Design review of a nanobody against an archaeal acetyltransferase

The target is an acetyltransferase from Archaea, possibly a single domain of it: MVTLGEEVVMGGHATINAHLTEKGELVLSPVRVGDGALLGTGSIVQPGCEIGGGAVVASRAVVPKWTKIPPREVWAGIPAKCIRLADGTKPGD

The starting nanobody, numbered sequentially like the target, is: QVQLQESGGGLVQAGGSLRLSCAASGNPSSLELMGWYRQAPGKEREFVAAISRGGGTNYADSVKGRFTISRDNAKNTVYLQMNSLKPEDTAVYYCASLLYDYWGQGTQVTVSS

Predicted starting complex, target first:
Amino acid sequence: MVTLGEEVVMGGHATINAHLTEKGELVLSPVRVGDGALLGTGSIVQPGCEIGGGAVVASRAVVPKWTKIPPREVWAGIPAKCIRLADGTKPGD
Amino acid sequence: QVQLQESGGGLVQAGGSLRLSCAASGNPSSLELMGWYRQAPGKEREFVAAISRGGGTNYADSVKGRFTISRDNAKNTVYLQMNSLKPEDTAVYYCASLLYDYWGQGTQVTVSS
Repeated sequence: MVTLGEEVVMGGHATINAHLTEKGELVLSPVRVGDGALLGTGSIVQPGCEIGGGAVVASRAVVPKWTKIPPREVWAGIPAKCIRLADGTKPGD
Repeated sequence: QVQLQESGGGLVQAGGSLRLSCAASGNPSSLELMGWYRQAPGKEREFVAAISRGGGTNYADSVKGRFTISRDNAKNTVYLQMNSLKPEDTAVYYCASLLYDYWGQGTQVTVSS
């Protein structure tokens, strides 16, 4: 189950995985993506994630399962981590 | 619109060092988030490091403590200082603009034992 807010942008080949298979069973792990979030080209959002409104998942980043990205944060890499921007934006601003 | 040119690759013995450079051009917002990925023969491209214009960084666990990403915003150049190199670091290293998925052509790094 994937819930997308309004004006979410997904780059080409961005992937959202909302389930796991363990020992032959489907484990549903919903993903929520808030309004105005950007999922960059080739990014992967693993099961059970919450992507806050206006957050950015950088190109080719992999967000590990059960990750909660606060609103307006920028996350990059594998595994994805919050990156401080030039304007001083950081978690909790 | 974004152009990326890597340099600084080569052959080095294990335990040695190399410094990669990436000359970038393009709209400043396109260069906000830059990084390095690498690809060894027969393997998928893997993350190495990322840096924002403000200096925030992220590193793959396999390179933490050995590699340092930095940038000179006045020159639009991103660097990867690679120390204590190992044969498993052998790969083509790609510079990238990570908000818009632009890539350079890559530079070969070969670490001999």

All structures and binding effects here are computed estimates that still need experimental confirmation.

The first mutant carries A50P, in CDR2, where alanine only grazes the target's A76. Provided proline is present, the binder's hold is predicted to loosen, and the starting design remains the current lead. The complex cannot be modelled reliably. Proline may distort the strand leading into CDR2.

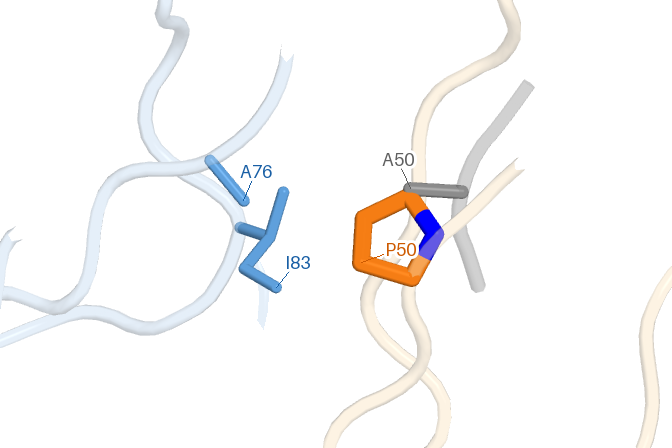
A50P is shown near target A76 and I83, with the old side chain gray, the new one orange and the target's residues blue. These views use one predicted model apiece and draw its polar contacts as dashes; the description keeps to bonds found in a majority of the models.

L98Y alters a CDR3 leucine whose backbone hydrogen-bonds with the target's S59. In prediction, this variant looks like a far worse binder than the current lead. No dependable binding geometry emerges. Tyrosine has the same backbone groups, but its ring may keep them from approaching S59.

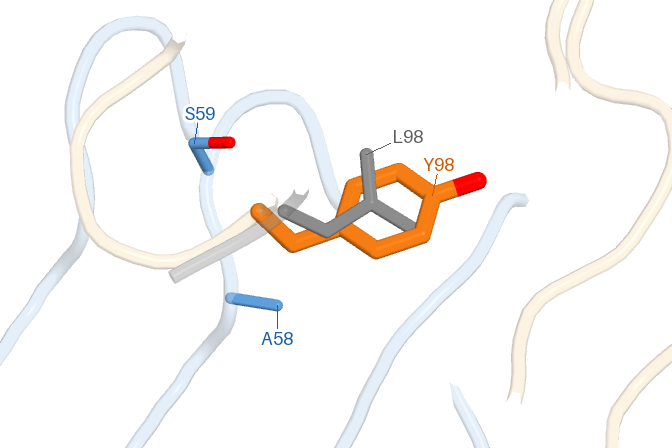
L98Y is shown with target A58 and S59.

N58H replaces a CDR2 asparagine that hydrogen-bonds to the backbone of target A76 and rests against target K81. With histidine in place, predicted binding falls sharply. Its contacts are uncertain, but a rigid, polar ring may fit this spot poorly.

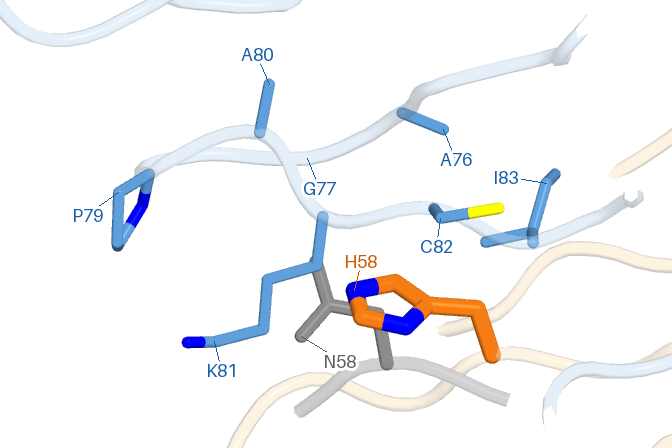
N58H is shown with target residues including A76, K81 and I83.

The next mutant combines P28I, E32Y and L98I. In CDR1, P28 has no lasting target contact, while E32 lies against target L85 and hydrogen-bonds to the backbone of target A86. L98 makes the backbone link to target S59. Introduced together, the edits are a large predicted setback for binding. The binder's placement is unresolved, and no single edit can be blamed.

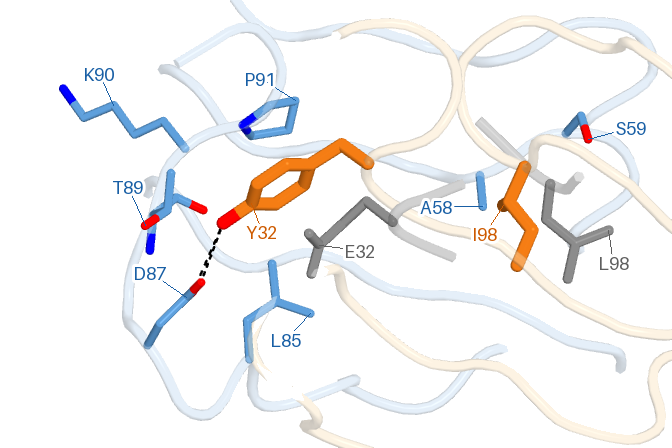
E32Y and L98I are shown with target residues including A58, S59 and L85.

R53W and G56P, both in CDR2, come with L98G. R53 leans on target A86, G56 brushes target I83 and R84, and L98 bonds to target S59. Judged against the current lead, the set confers greatly diminished predicted binding. No trustworthy complex is obtained. Proline could strain CDR2 and glycine could slacken CDR3, but the effects cannot be separated.

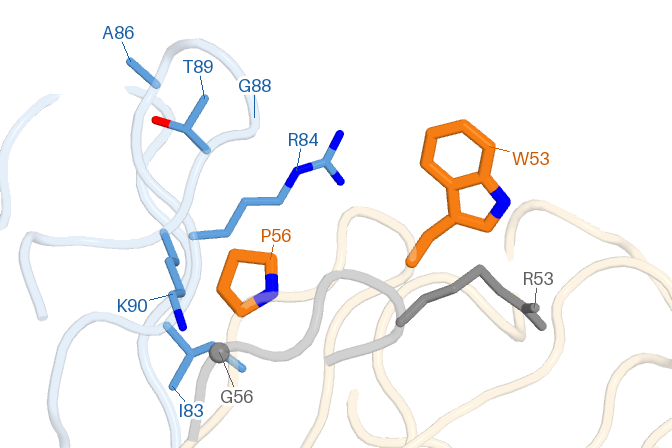
G56P and R53W are shown with target residues including I83, R84 and A86.

L99V shortens a CDR3 leucine that only skims the target's V56 and S59. Provided valine is present, the binder's hold is expected to loosen greatly. The docking becomes uncertain, and such light contacts do not explain so large a loss.

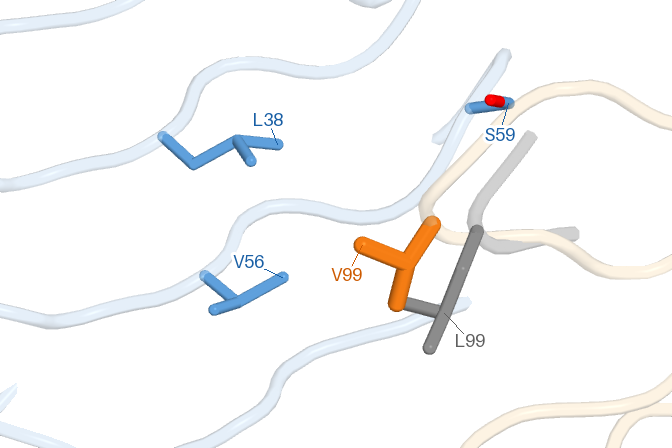
L99V is shown with target L38, V56 and S59.

S52K, L99W and D101T are tried together. S52, in CDR2, hydrogen-bonds to the backbone of target R84 and touches target L85, while L99 skims target V56 and S59. D101, in CDR3, contacts target T41, bonds through its backbone to S59 and forms a salt bridge with target R60. The modelled variant looks like a much worse binder than the current lead. It has no reliable placement. Crowding at 52 or 99 and the missing charge at 101 could each contribute.

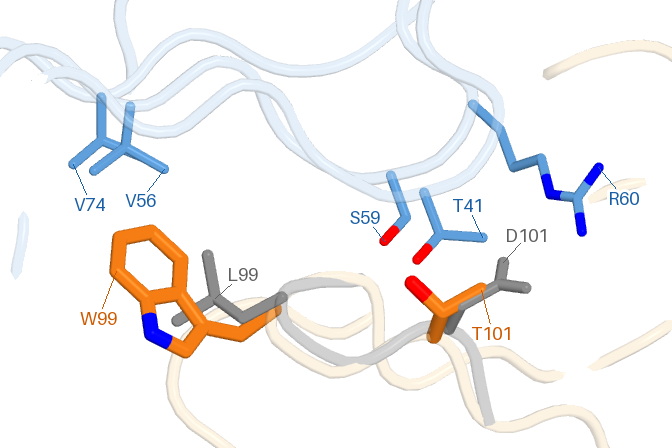
D101T and L99W are shown near target T41, V56, S59 and R60, with the variant laid onto the earlier design's pose.

E32Y alone replaces the glutamate that meets the target's L85 and A86. With tyrosine in place, computed binding falls steeply. No new contacts can be assigned, though the ring may be too bulky for this edge of the interface.

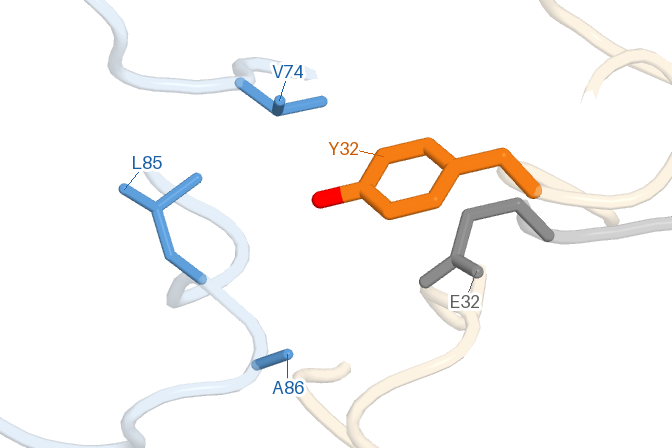
E32Y is shown with target V74, L85 and A86.

N58I replaces the asparagine that bonds to target A76 and touches target K81. Introduced into this binder, it is a predicted improvement for binding, and the mutant becomes the current lead. Isoleucine gives up the hydrogen bond but nestles against target A76, K81 and I83. K81 also gains a hydrogen bond with the backbone of binder Y59 and a salt bridge with binder D61, while binder Y37 loses its packing against target R60. The patch, including the hydrocarbon stem of K81, probably suits a branched nonpolar side chain better than asparagine or histidine.

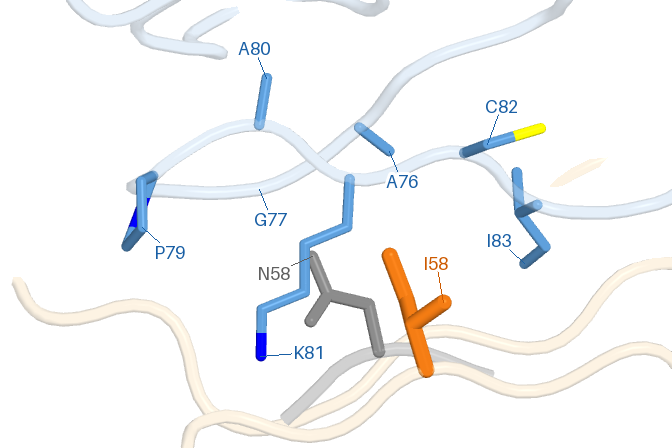
N58I is shown with target residues including A76, K81 and I83.

P28T, E32Y and I58H are then made on that lead. P28 has no stable contact, E32 rests on target L85, and I58 covers target A76, K81 and I83. Judged against the current lead, the trio confers far weaker predicted binding. The complex is poorly defined. Y32 and H58 each fared badly alone, so either could account for this.

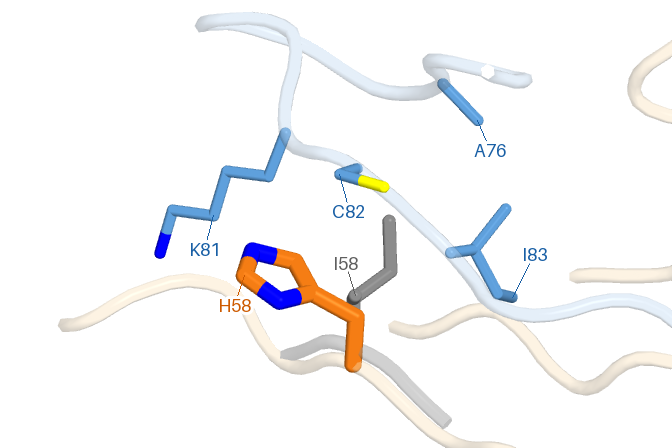
I58H is shown near target A76, K81 and I83, with the variant laid onto the earlier design's pose.

L98V changes the leucine whose backbone pairs with target S59. Provided valine is present, the modelled hold loosens drastically. No credible arrangement is found. Since both a larger and a smaller side chain fare badly, leucine's particular shape may be what positions this backbone.

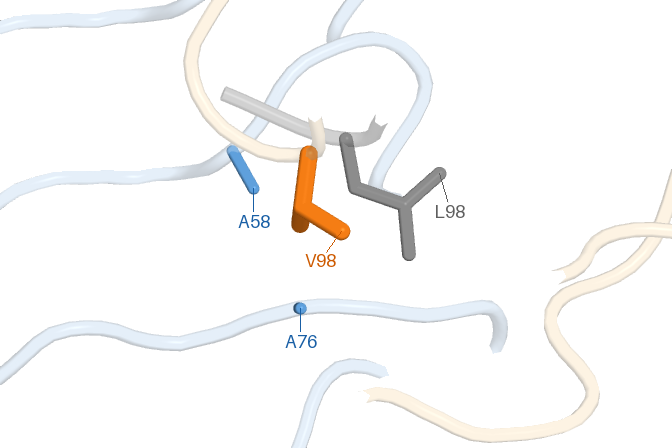
L98V is shown with target A58 and A76.

G56S adds a side chain where glycine brushes the target's I83 and R84. The variant looks like a better binder than the current lead in prediction, and takes its place, keeping I58. Serine lies against R84 and hydrogen-bonds to its backbone, and binder E32 regains its bond to target A86, which had lapsed. A small polar group seems to reach R84 without crowding the loop.

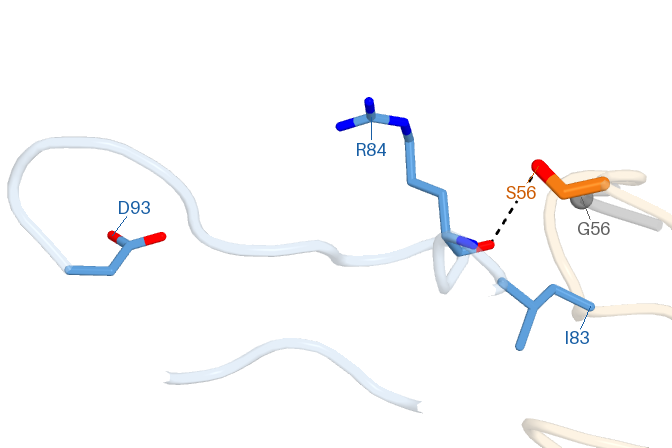
G56S is shown with target I83, R84 and D93.

E32N shortens and neutralizes the side chain that touches target L85 and bonds to target A86. With asparagine in place, predicted binding falls a long way. The resulting contacts cannot be trusted. Asparagine may bring a polar group close to L85 without reaching a hydrogen-bond partner.

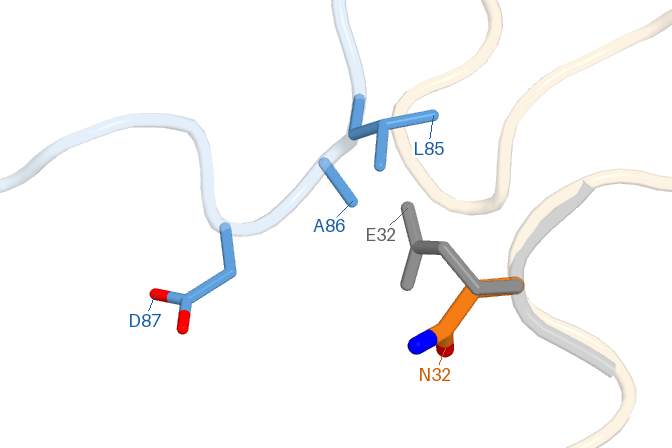
E32N is shown near target L85, A86 and D87, with the variant laid onto the earlier design's pose.

Another mutant joins E32Y, M34L and I58H. E32 meets target L85 and A86, M34 in CDR1 makes no persistent contact, and I58 sits on target A76, K81 and I83. Introduced into the current lead, they are a severe setback for computed binding. The binding mode is again unclear. With two previously unfavorable edits present, little can be learned about M34L.

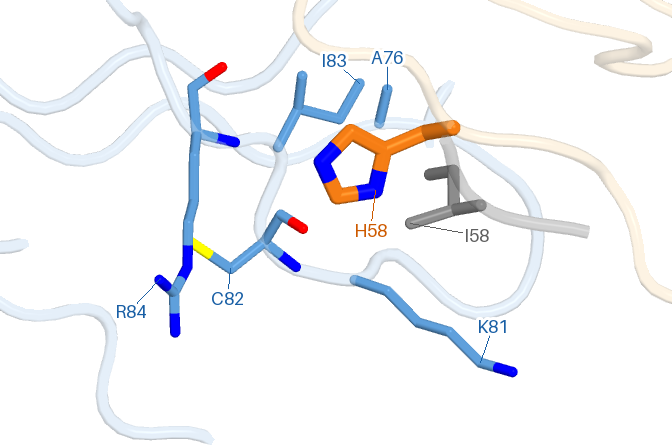
I58H is shown with target residues including A76, K81 and I83.

E32A, G54I and Y100N come as a set. E32 contacts target L85 and A86, G54 in CDR2 just reaches A86, and Y100 in CDR3 grazes target S59. Judged against the current lead, the set confers improved predicted binding, and all three edits are carried forward. I54 spreads across target R84, L85 and A86, while A32 and N100 only brush L85 and S59, respectively. Binder S52 gains contact with target I83, and binder S56 loses its hydrogen bond to R84. The new nonpolar contact at 54 plausibly helps, but no mutant isolates it. Glutamate at 32 is dispensable in this setting, perhaps because alanine avoids both tyrosine's bulk and asparagine's polarity.

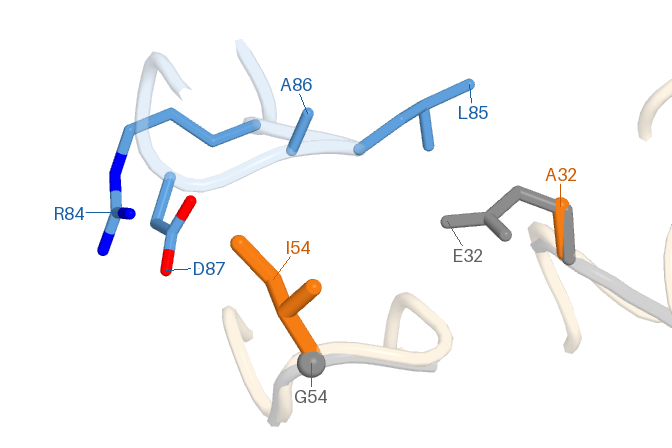
G54I and E32A are shown with target R84, L85, A86 and D87.

D101P replaces the aspartate that contacts target T41 and S59 and pairs with target R60. Provided proline is present, the binder's hold is predicted to loosen greatly, so the current lead stands. P101 keeps only the T41 contact. Binder L98 loses a backbone hydrogen bond to S59, while binder N100 gains one. Proline has neither a negative charge nor a backbone NH, which probably explains the loss.

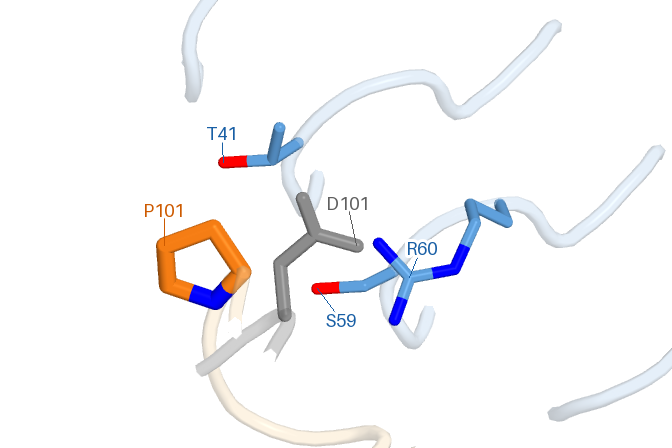
D101P is shown with target T41, S59 and R60.

The best design overall carries E32A, G54I, G56S, N58I and Y100N. It is predicted to bind far better than the start, with a confidently modelled interface, and its sequence is: QVQLQESGGGLVQAGGSLRLSCAASGNPSSLALMGWYRQAPGKEREFVAAISRIGSTIYADSVKGRFTISRDNAKNTVYLQMNSLKPEDTAVYYCASLLNDYWGQGTQVTVSS

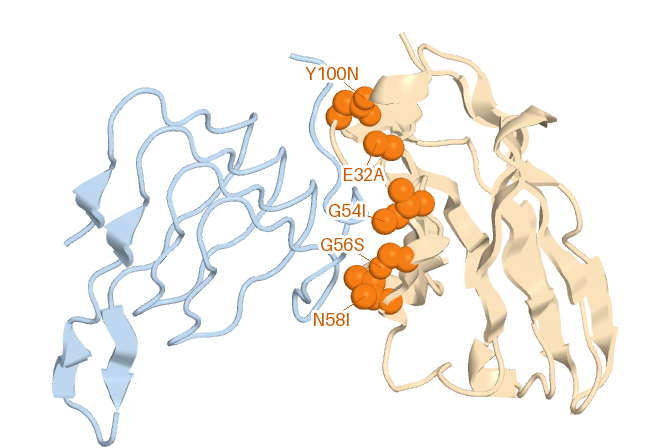
The whole final complex is shown with the target pale blue, the binder pale orange and the side chains that differ from the start as orange spheres.

The predictions favor a binder that grips two loop regions of this target. Along target A76 to A86, they favor branched nonpolar side chains at binder 58 and, less certainly, 54, with small polar serines at 52 and 56 beside target R84. Binder L33 and F47 add nonpolar contact, while the Y59 backbone and acidic D61 engage target K81. Around target S59 and R60, they favor leucine at binder 98 and aspartate at 101 for the backbone bonds and salt bridge, with aromatic Y37 and W103 against R60. Binder L99 is worth keeping despite its light contacts, and position 32 accepts glutamate or, in the final combination, alanine. The predictions argue against tyrosine or asparagine at 32, histidine at 58, proline at 50 or 101, tyrosine or valine at 98, and valine at 99.